# Designing a minibinder for an HNH endonuclease from Aeromicrobium

Target sequence: MSTTSRFSEETRAVILARAGYCCELCGRSSRIWSGWSVHHRRPARMGGDRRPETRGAANGVLLCGSGVDGCHGWIESHPAEARGKGLILRRDEIPAEVVVELKRGAVLLDDRGGFELAA

Starting minibinder: SLKELIKIIKSLLRSFKKAIEEGDEEEAERLFEEITEYMDIFNKRRSKEPDPESDREFKKVAVEFVKAADEFFKAIKDR

This is the structural model for those sequences.
Amino acid sequence: MSTTSRFSEETRAVILARAGYCCELCGRSSRIWSGWSVHHRRPARMGGDRRPETRGAANGVLLCGSGVDGCHGWIESHPAEARGKGLILRRDEIPAEVVVELKRGAVLLDDRGGFELAA
Amino acid sequence: SLKELIKIIKSLLRSFKKAIEEGDEEEAERLFEEITEYMDIFNKRRSKEPDPESDREFKKVAVEFVKAADEFFKAIKDR
């Protein structure tokens, strides 16, 4: 079920705090942009995903836009490139173990809302 | 220290909530930006100074900040 894959209030909060309310891919501030979303790097499929890392902060990235515009829209229209950046993960990948290329650099995210530079 | 950063963020958050209640949008925006800057410092430092107590407190503060920020942005939009 998609509800079992939702980020908790607490996890969403630490993702937003990590991002500083700015798009983590392009840096656009949410103050200027009216639409934004927390993207699941490893998506939950129609039946949901009960593995705990699906709901962890390392699986979430704050992106401007929607499925049709902004960085979120870019991911939807450029899945191969997004996958190459670690923004779309395979089912067997663990988000905290896969480098993601963000505006701040190539990082490993953790489930506590922190990160480490990978390079 | 991480504990000092939490205290600073909590103090700024109280001021942020007060600015929102008073309708002082310019001050609320300034405090919002300041809070995000201190939270960024906290996140960068925590990987070097692990402290489970501070991580738990930060989670609580982050939830309070997001609730206040969401209310602030909603109020601006309604104007």
């Amino acid at each position: 079920m998609s509800t079992t894959s939702r980020f908790s209030e607490e996890t969403r909060a630490v993702i937003l705090a990590r991002a500083g309310y700015c798009c983590e891919l392009c840096g656009r501030s949410s103050r200027i942009w009216s639409g934004w979303s927390v993207h699941h790097r490893r998506p939950a499929r129609m039946g949901g995903d009960r593995r705990p890392e699906t709901r962890g902060a390392a699986n979430g990235v704050l992106l401007c836009g929607s499925g049709v515009d902004g960085c979120h829209g870019w991911i939807e229209s450029h899945p191969a490139e997004a996958r190459g950046k670690g923004l779309i993960l395979r089912r067997d990948e663990i988000p905290a173990e896969v480098v993601v290329e963000l505006k701040r650099g190539a990082v490993l995210l953790d489930d506590r809302g922190g990160f480490e530079l990978a390079a | 220290s991480l504990k000092e950063l939490i205290k600073i963020i909590k103090s700024l958050l109280r001021s942020f909530k007060k600015a929102i209640e008073e309708g002082d949008e310019e001050e609320a925006e300034r405090l919002f930006e300041e809070i995000t800057e201190y939270m960024d410092i906290f996140n960068k430092r925590r990987s070097k100074e692990p402290d489970p107590e501070s991580d738990r407190e930060f989670k609580k503060v982050a939830v309070e900040f997001v609730k206040a920020a969401d209310e602030f942005f909603k109020a601006i939009k309604d104007r």

Every structure and binding outcome described here is a computed prediction, with no measurement behind it.

## Step 1

What does E33->Y/R46->K/A62->G do to the starting binder?

It brings a large predicted loss, so the start remains the reference, the best design so far. In helix 2, the binder's E33 forms a salt bridge with target R31, and its R46 hydrogen-bonds to the backbone of target R112 despite their like charges. In helix 3, its A62 rests on target A13. Tyrosine gives up a charge, lysine offers fewer hydrogen-bond donors, and glycine tends to loosen a helix. Any of these could matter, but the variant cannot be placed reliably on the target.

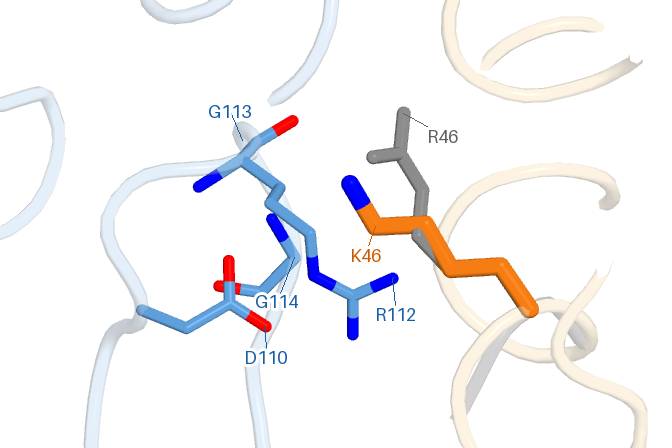
R46->K is overlaid on the earlier design's pose near target D110, R112, G113 and G114, with the old side chain gray, the new one orange and target residues blue. These views use one predicted model apiece and draw its polar contacts as dashes; the text follows the consensus of the predictions, so the two can differ.

## Step 2

How does the binder respond to V66->A, in helix 3?

It is predicted to bind more tightly and becomes the reference. The valine sits against target A13, L16 and Y21, whereas alanine only grazes these and W33. Binder D70 trades its salt bridge with target R12 for contact with W33, and binder A69 and F73 leave target Y21. Fewer contacts do not obviously explain a gain, but alanine suits a helix better than branched valine and may let this one settle more comfortably.

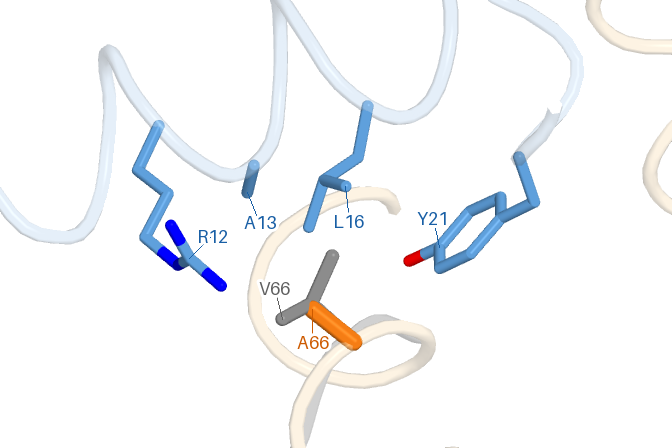
V66->A is shown with target R12, A13, L16 and Y21.

## Step 3

Is K44->E/F58->H/F73->H expected to help or hurt?

It is expected to hurt, and the reference stands. Binder K44 lies against target F115 and binder F58 against target A17, and neither replacement keeps a lasting contact. The new H73 still meets target R31 and adds W33, while binder D70 loses W33. Shorter, more polar side chains at 44 and 58 probably cover these nonpolar spots less well.

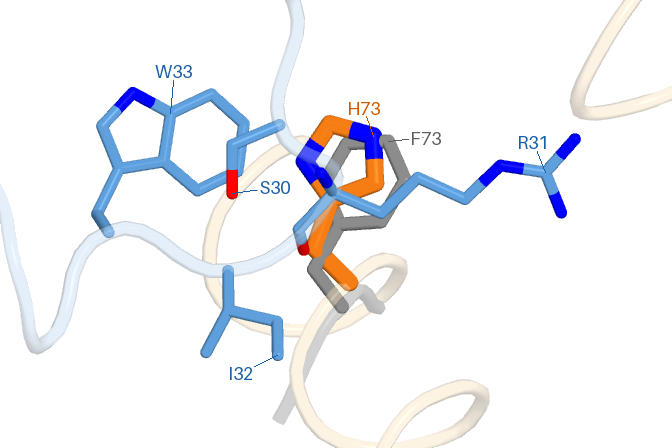
F73->H is shown with target S30, R31, I32 and W33.

## Step 4

What follows from F58->V/F65->L/A66->G, all in helix 3?

The variant is predicted to bind more weakly and is set aside. Binder V58 no longer reaches target A17, though L65 keeps the phenylalanine's contact with target Y21 and G66 gains a backbone hydrogen bond to it. Elsewhere the binder picks up contacts with target F115 and V14, but its M39 leaves A17 and its V63 leaves E9. Thinner packing and a more flexible helix may outweigh the new bond.

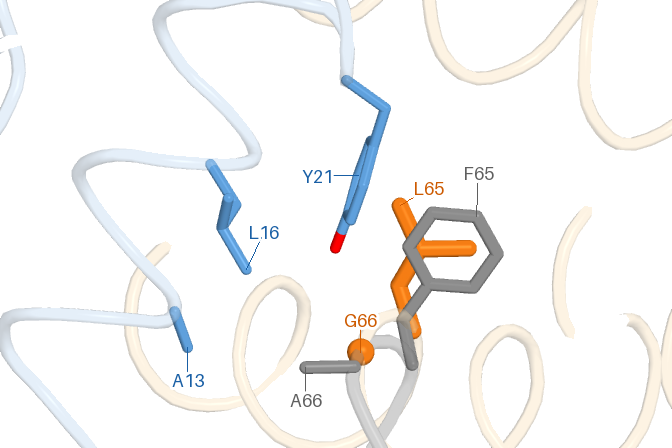
A66->G and F65->L are shown with target A13, L16 and Y21.

## Step 5

How does E29->M/R46->M/D70->N compare with the reference?

It is much less likely to bind, by the model, and is dropped. The substitutions remove the charge that pairs binder E29 with target R31, the group through which binder R46 bonds to the target R112 backbone, and the charge on binder D70 beside target W33. Methionine can replace neither polar interaction, a plausible cost, though no dependable complex emerges to confirm it.

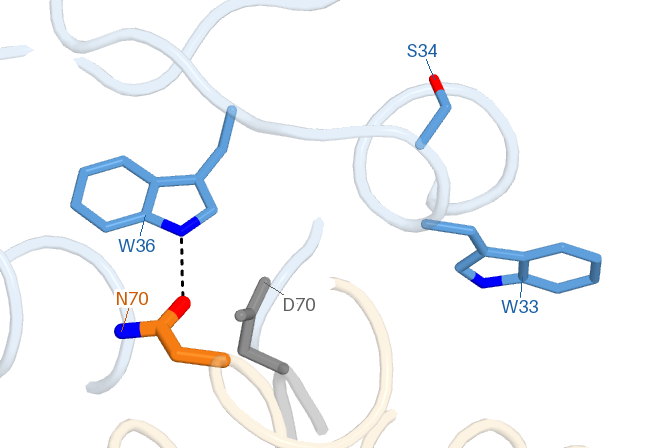
D70->N is shown with target W33, S34 and W36.

## Step 6

What is the effect of R46->A/V63->S/F73->L?

The predicted loss is large, and the reference is kept. Alanine cannot make the hydrogen bond of binder R46. Serine offers less surface than binder V63 does to target E9, E10 and A13, and leucine lacks the flat ring that binder F73 lays on target R31. The variant's position is too uncertain to show which matters most.

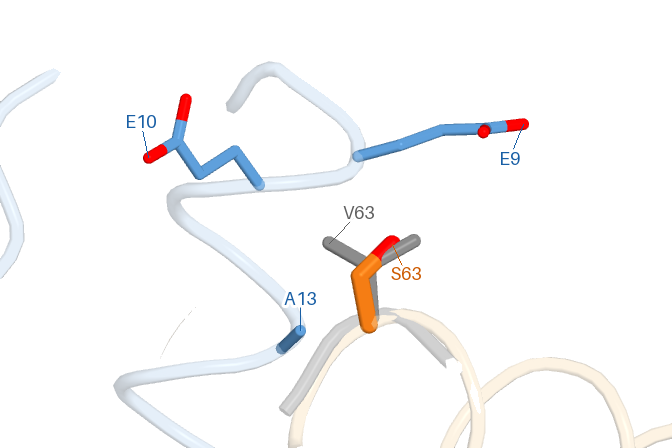
V63->S is shown with target E9, E10 and A13.

## Step 7

Does R46->L/A62->E/K67->R change the outlook?

It is expected to hurt badly and is not kept. Binder L46 loses the arginine's hold on target R112. Where A62 fits against target A13, glutamate only skims A13, V14 and A17, a nonpolar patch ill suited to a charge. Binder R67 preserves the lysine's salt bridge with target E9. The whole binder shifts, gaining contacts with target A13, R12 and W36 while its M39 and F58 leave A17 and its K59 leaves E10.

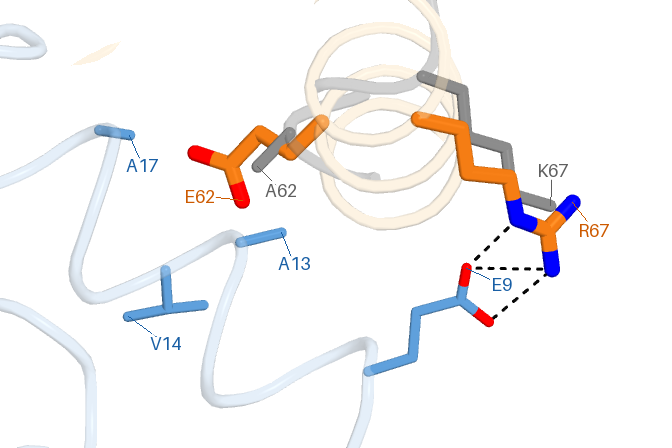
A62->E and K67->R are shown with target E9, A13, V14 and A17.

## Step 8

How does F32->Q/A62->W/D70->F fare?

It is predicted to bind far more weakly, leaving the reference in place. Glutamine removes the ring that binder F32 sets against target Y21, while bulky aromatics replace binder A62 at target A13 and binder D70 at target W33. Tryptophan may be too large for a spot that alanine fills, but without a credible pose this is only an inference.

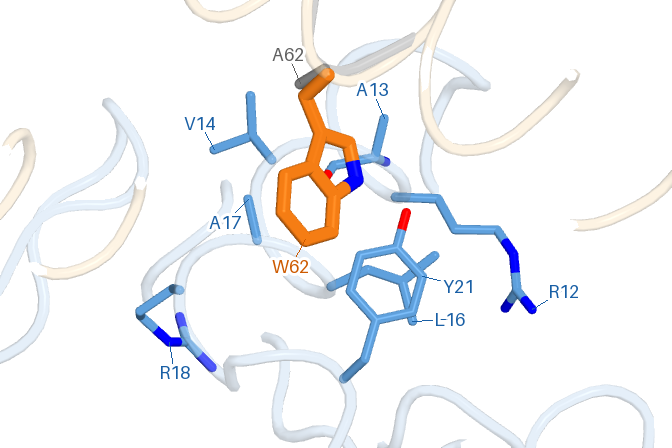
A62->W is overlaid on the earlier design's pose among target R12, A13, V14, L16, A17, R18 and Y21.

## Step 9

What comes of N43->Y/R45->E/R46->L, clustered in helix 2?

The result is a large predicted loss, and the variant is discarded. Binder N43 only brushes the target, whereas tyrosine lies against target G113, G114 and F115 and hydrogen-bonds to the glycines' backbone. Binder position 45 has no stable contact either way. Other contacts form with target R31, Y21 and R12, yet binder L46 lets go of R112 and binder M39 of A17. Suspicion falls on losing R46, a feature of every large loss involving that position, though it never changes alone.

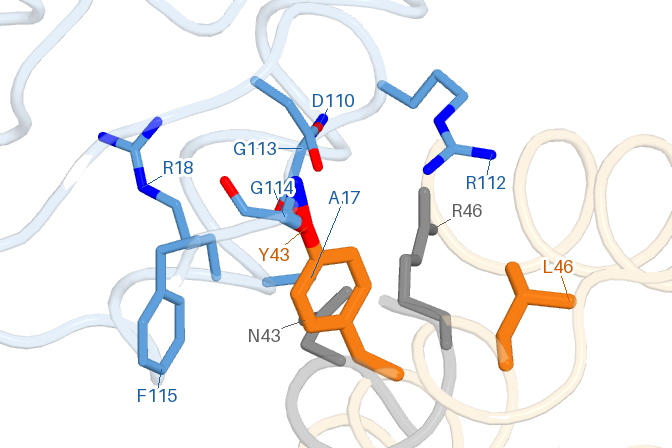
N43->Y and R46->L are shown with target A17, R18, D110, R112, G113, G114 and F115.

## Step 10

Where does E29->Q/R46->L/A66->L leave the binder?

It is far less likely to bind, by the model, so the reference holds. Glutamine cannot keep binder E29's salt bridge with target R31, and leucine at 46 cannot hydrogen-bond to the target R112 backbone. Binder L66 adds bulk facing target A13, L16, Y21 and W33. The prediction settles on no trustworthy arrangement, so these effects cannot be separated.

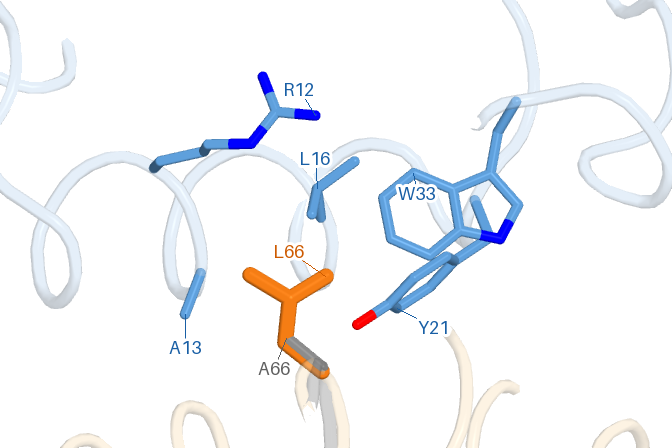
A66->L is overlaid on the earlier design's pose near target R12, A13, L16, Y21 and W33.

## Step 11

What does P52->E, early in helix 3, do?

Predicted binding is essentially unchanged, and the reference stays. Neither proline nor glutamate holds a contact with the target, which probably explains the indifference. Binder R46 gains a contact with target G114, while binder K59 loses one with target E10.

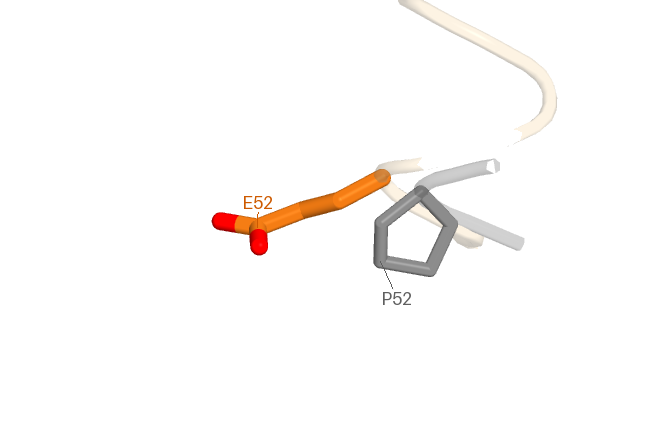
P52->E is shown, with no target residue near enough to draw.

## Step 12

How does E33->D/D40->V/N43->Y, along helix 2, compare?

It is predicted to bind more tightly and becomes the reference. Binder E33 has no lasting contact by this point, but the shorter aspartate pairs with target R31. Binder V40 gives up a salt bridge with target R104 and lightly touches A17, R18 and G20. Binder Y43 covers target A17, R18, G113 and G114, where the glycines leave room for a ring.

Binder R46 exchanges its backbone hydrogen bond for a salt bridge with target D110. Binder F32 and T36 add contacts with target R31 and Y21, respectively, while binder D70 leaves W33. Y43 also appears in step 9 without R46, which suggests it cannot make up for that arginine. Here the credit belongs to the three substitutions together.

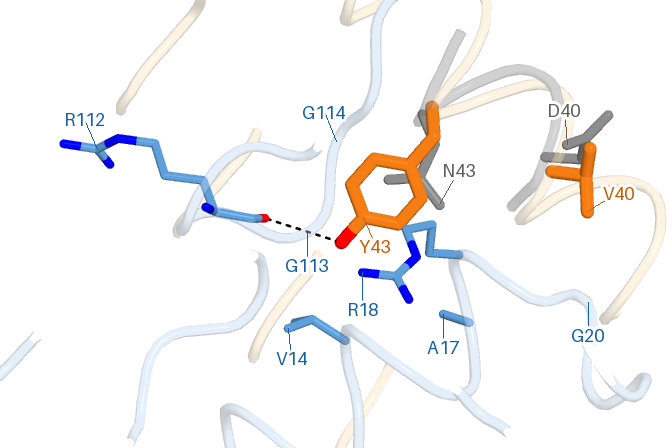
N43->Y and D40->V are shown with target V14, A17, R18, G20, R112, G113 and G114.

## Step 13

What happens with M39->S/S47->G/K59->T?

This is a predicted gain, and it is carried forward as the reference. Binder S39 keeps the methionine's contact with target A17, and T59 keeps the lysine's with target E10 and V14. In the loop after helix 2, binder S47 hardly meets target F115, but glycine makes a backbone-to-backbone hydrogen bond with it. Binder Y43 does likewise and also reaches target V14, and binder K44 lies against F115.

Binder R46 is no longer close to the like charge of target R112, while binder F58 leaves target A17. Smaller side chains and a flexible glycine may let the backbones approach, though no substitution is isolated.

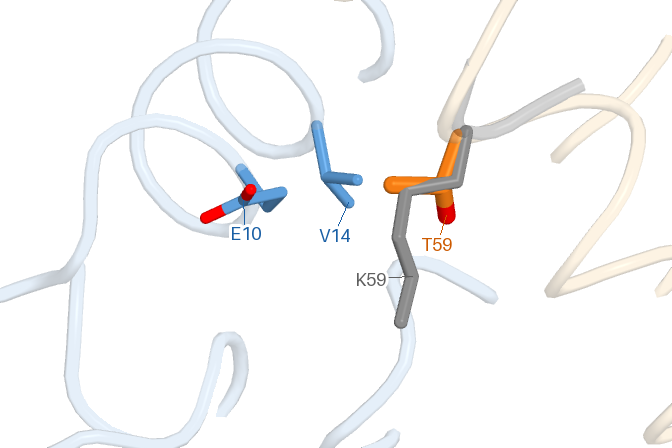
K59->T is shown with target E10 and V14.

## Step 14

What does K48->R/A62->S/F65->E bring?

It is expected to hurt greatly and is left behind. In the loop, binder R48 retains the lysine's hydrogen bond to the target A96 backbone and its contacts with L108 and E116, adding F115. Binder S62 still meets target A13, and E65 still meets target Y21. Binder Y43 loses its backbone bond to F115, while helix 3 gains contacts with target R12 and W36. These modest changes explain little, but putting polar groups against a methyl group and an aromatic ring may be costly.

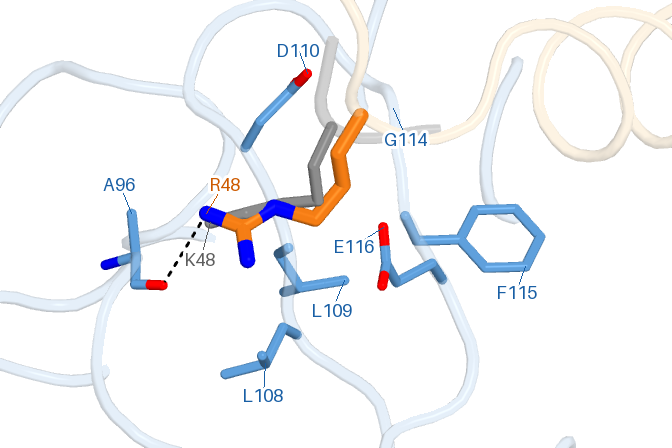
K48->R is shown with target A96, L108, L109, D110, G114, F115 and E116.

## Step 15

How does the binder take F32->L/D55->P/V63->I?

It is predicted to bind much more weakly, and the reference is retained. Binder position 32 moves from target Y21 and R31 to W36. Proline at 55 loses the aspartate's contact with target R112 and may disturb helix 3. Binder I63 keeps target E9 and E10 but loses A13. The binder is displaced, with its S39 moving from target A17 to Y21 and its Y43 leaving V14. Even conservative hydrophobic swaps may upset the fit, although the proline could be responsible.

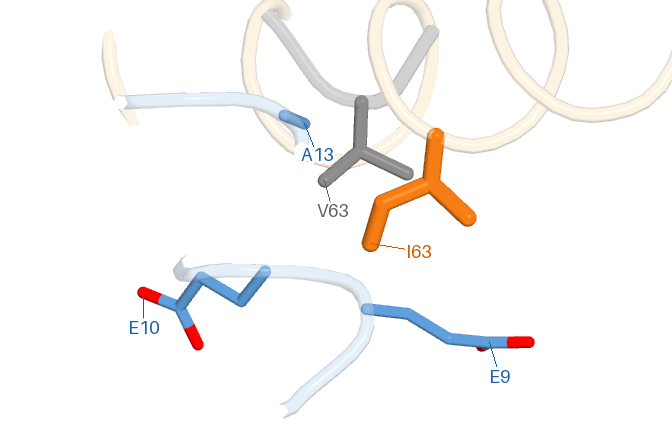
V63->I is shown with target E9, E10 and A13.

## Step 16

What is the outcome of Y43->K/K48->R/A66->E?

Predicted binding stays about level, so the reference is unchanged. Binder K43 keeps most of the tyrosine's contacts, including the backbone bond to target F115, losing A17 but bonding to the R112 backbone. Binder R48 loses the lysine's contacts, while E66 reaches target L16, beyond the alanine's light touch on A13 and Y21. Binder R45 takes over the target D110 salt bridge from R46, and binder G47 loses its bond to F115. With new contacts at target F115 and L117, gains and losses appear to cancel.

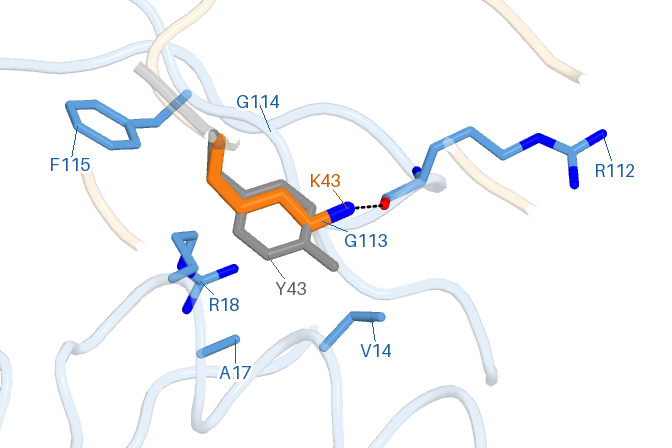
Y43->K is shown with target V14, A17, R18, R112, G113, G114 and F115.

## The final design

The best design overall comes from step 13 and carries E33->D/M39->S/D40->V/N43->Y/S47->G/K59->T/V66->A. It is predicted to bind far more tightly than the start, with a confidently modelled interface.

Final sequence: SLKELIKIIKSLLRSFKKAIEEGDEEEAERLFDEITEYSVIFYKRRGKEPDPESDREFTKVAVEFAKAADEFFKAIKDR

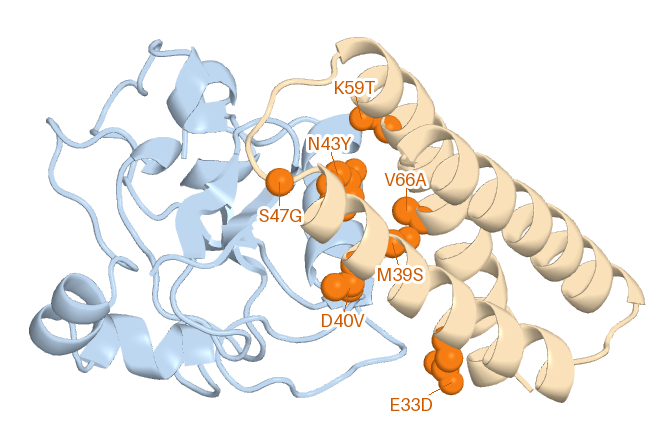
The final complex has the target in pale blue, the binder in pale orange and the side chains that differ from the start as orange spheres.

## What this target wants

The predictions favor a binder whose second helix and following loop lie along target D110 to E116. That means arginine at 46 near D110, a long or aromatic side chain at 43, and glycine at 47, with the backbones of 43 and 47 bonding to F115. At the helix's other end, they favor acids at 29 and 33 facing target R31.

Against target E9 to A17, the favored binder residues are compact: S39, T59, A62 and V63, with K67 pairing with E9. Phenylalanines at 32, 65 and 73 cover target Y21 and R31. Alanine is preferred to valine at 66, although glutamate is tolerated there in one combination.

The predictions argue against replacing R46 or A62, giving up those phenylalanines, or putting proline at 55. These warnings all come from combined substitutions, so each is less certain for one position than for its group.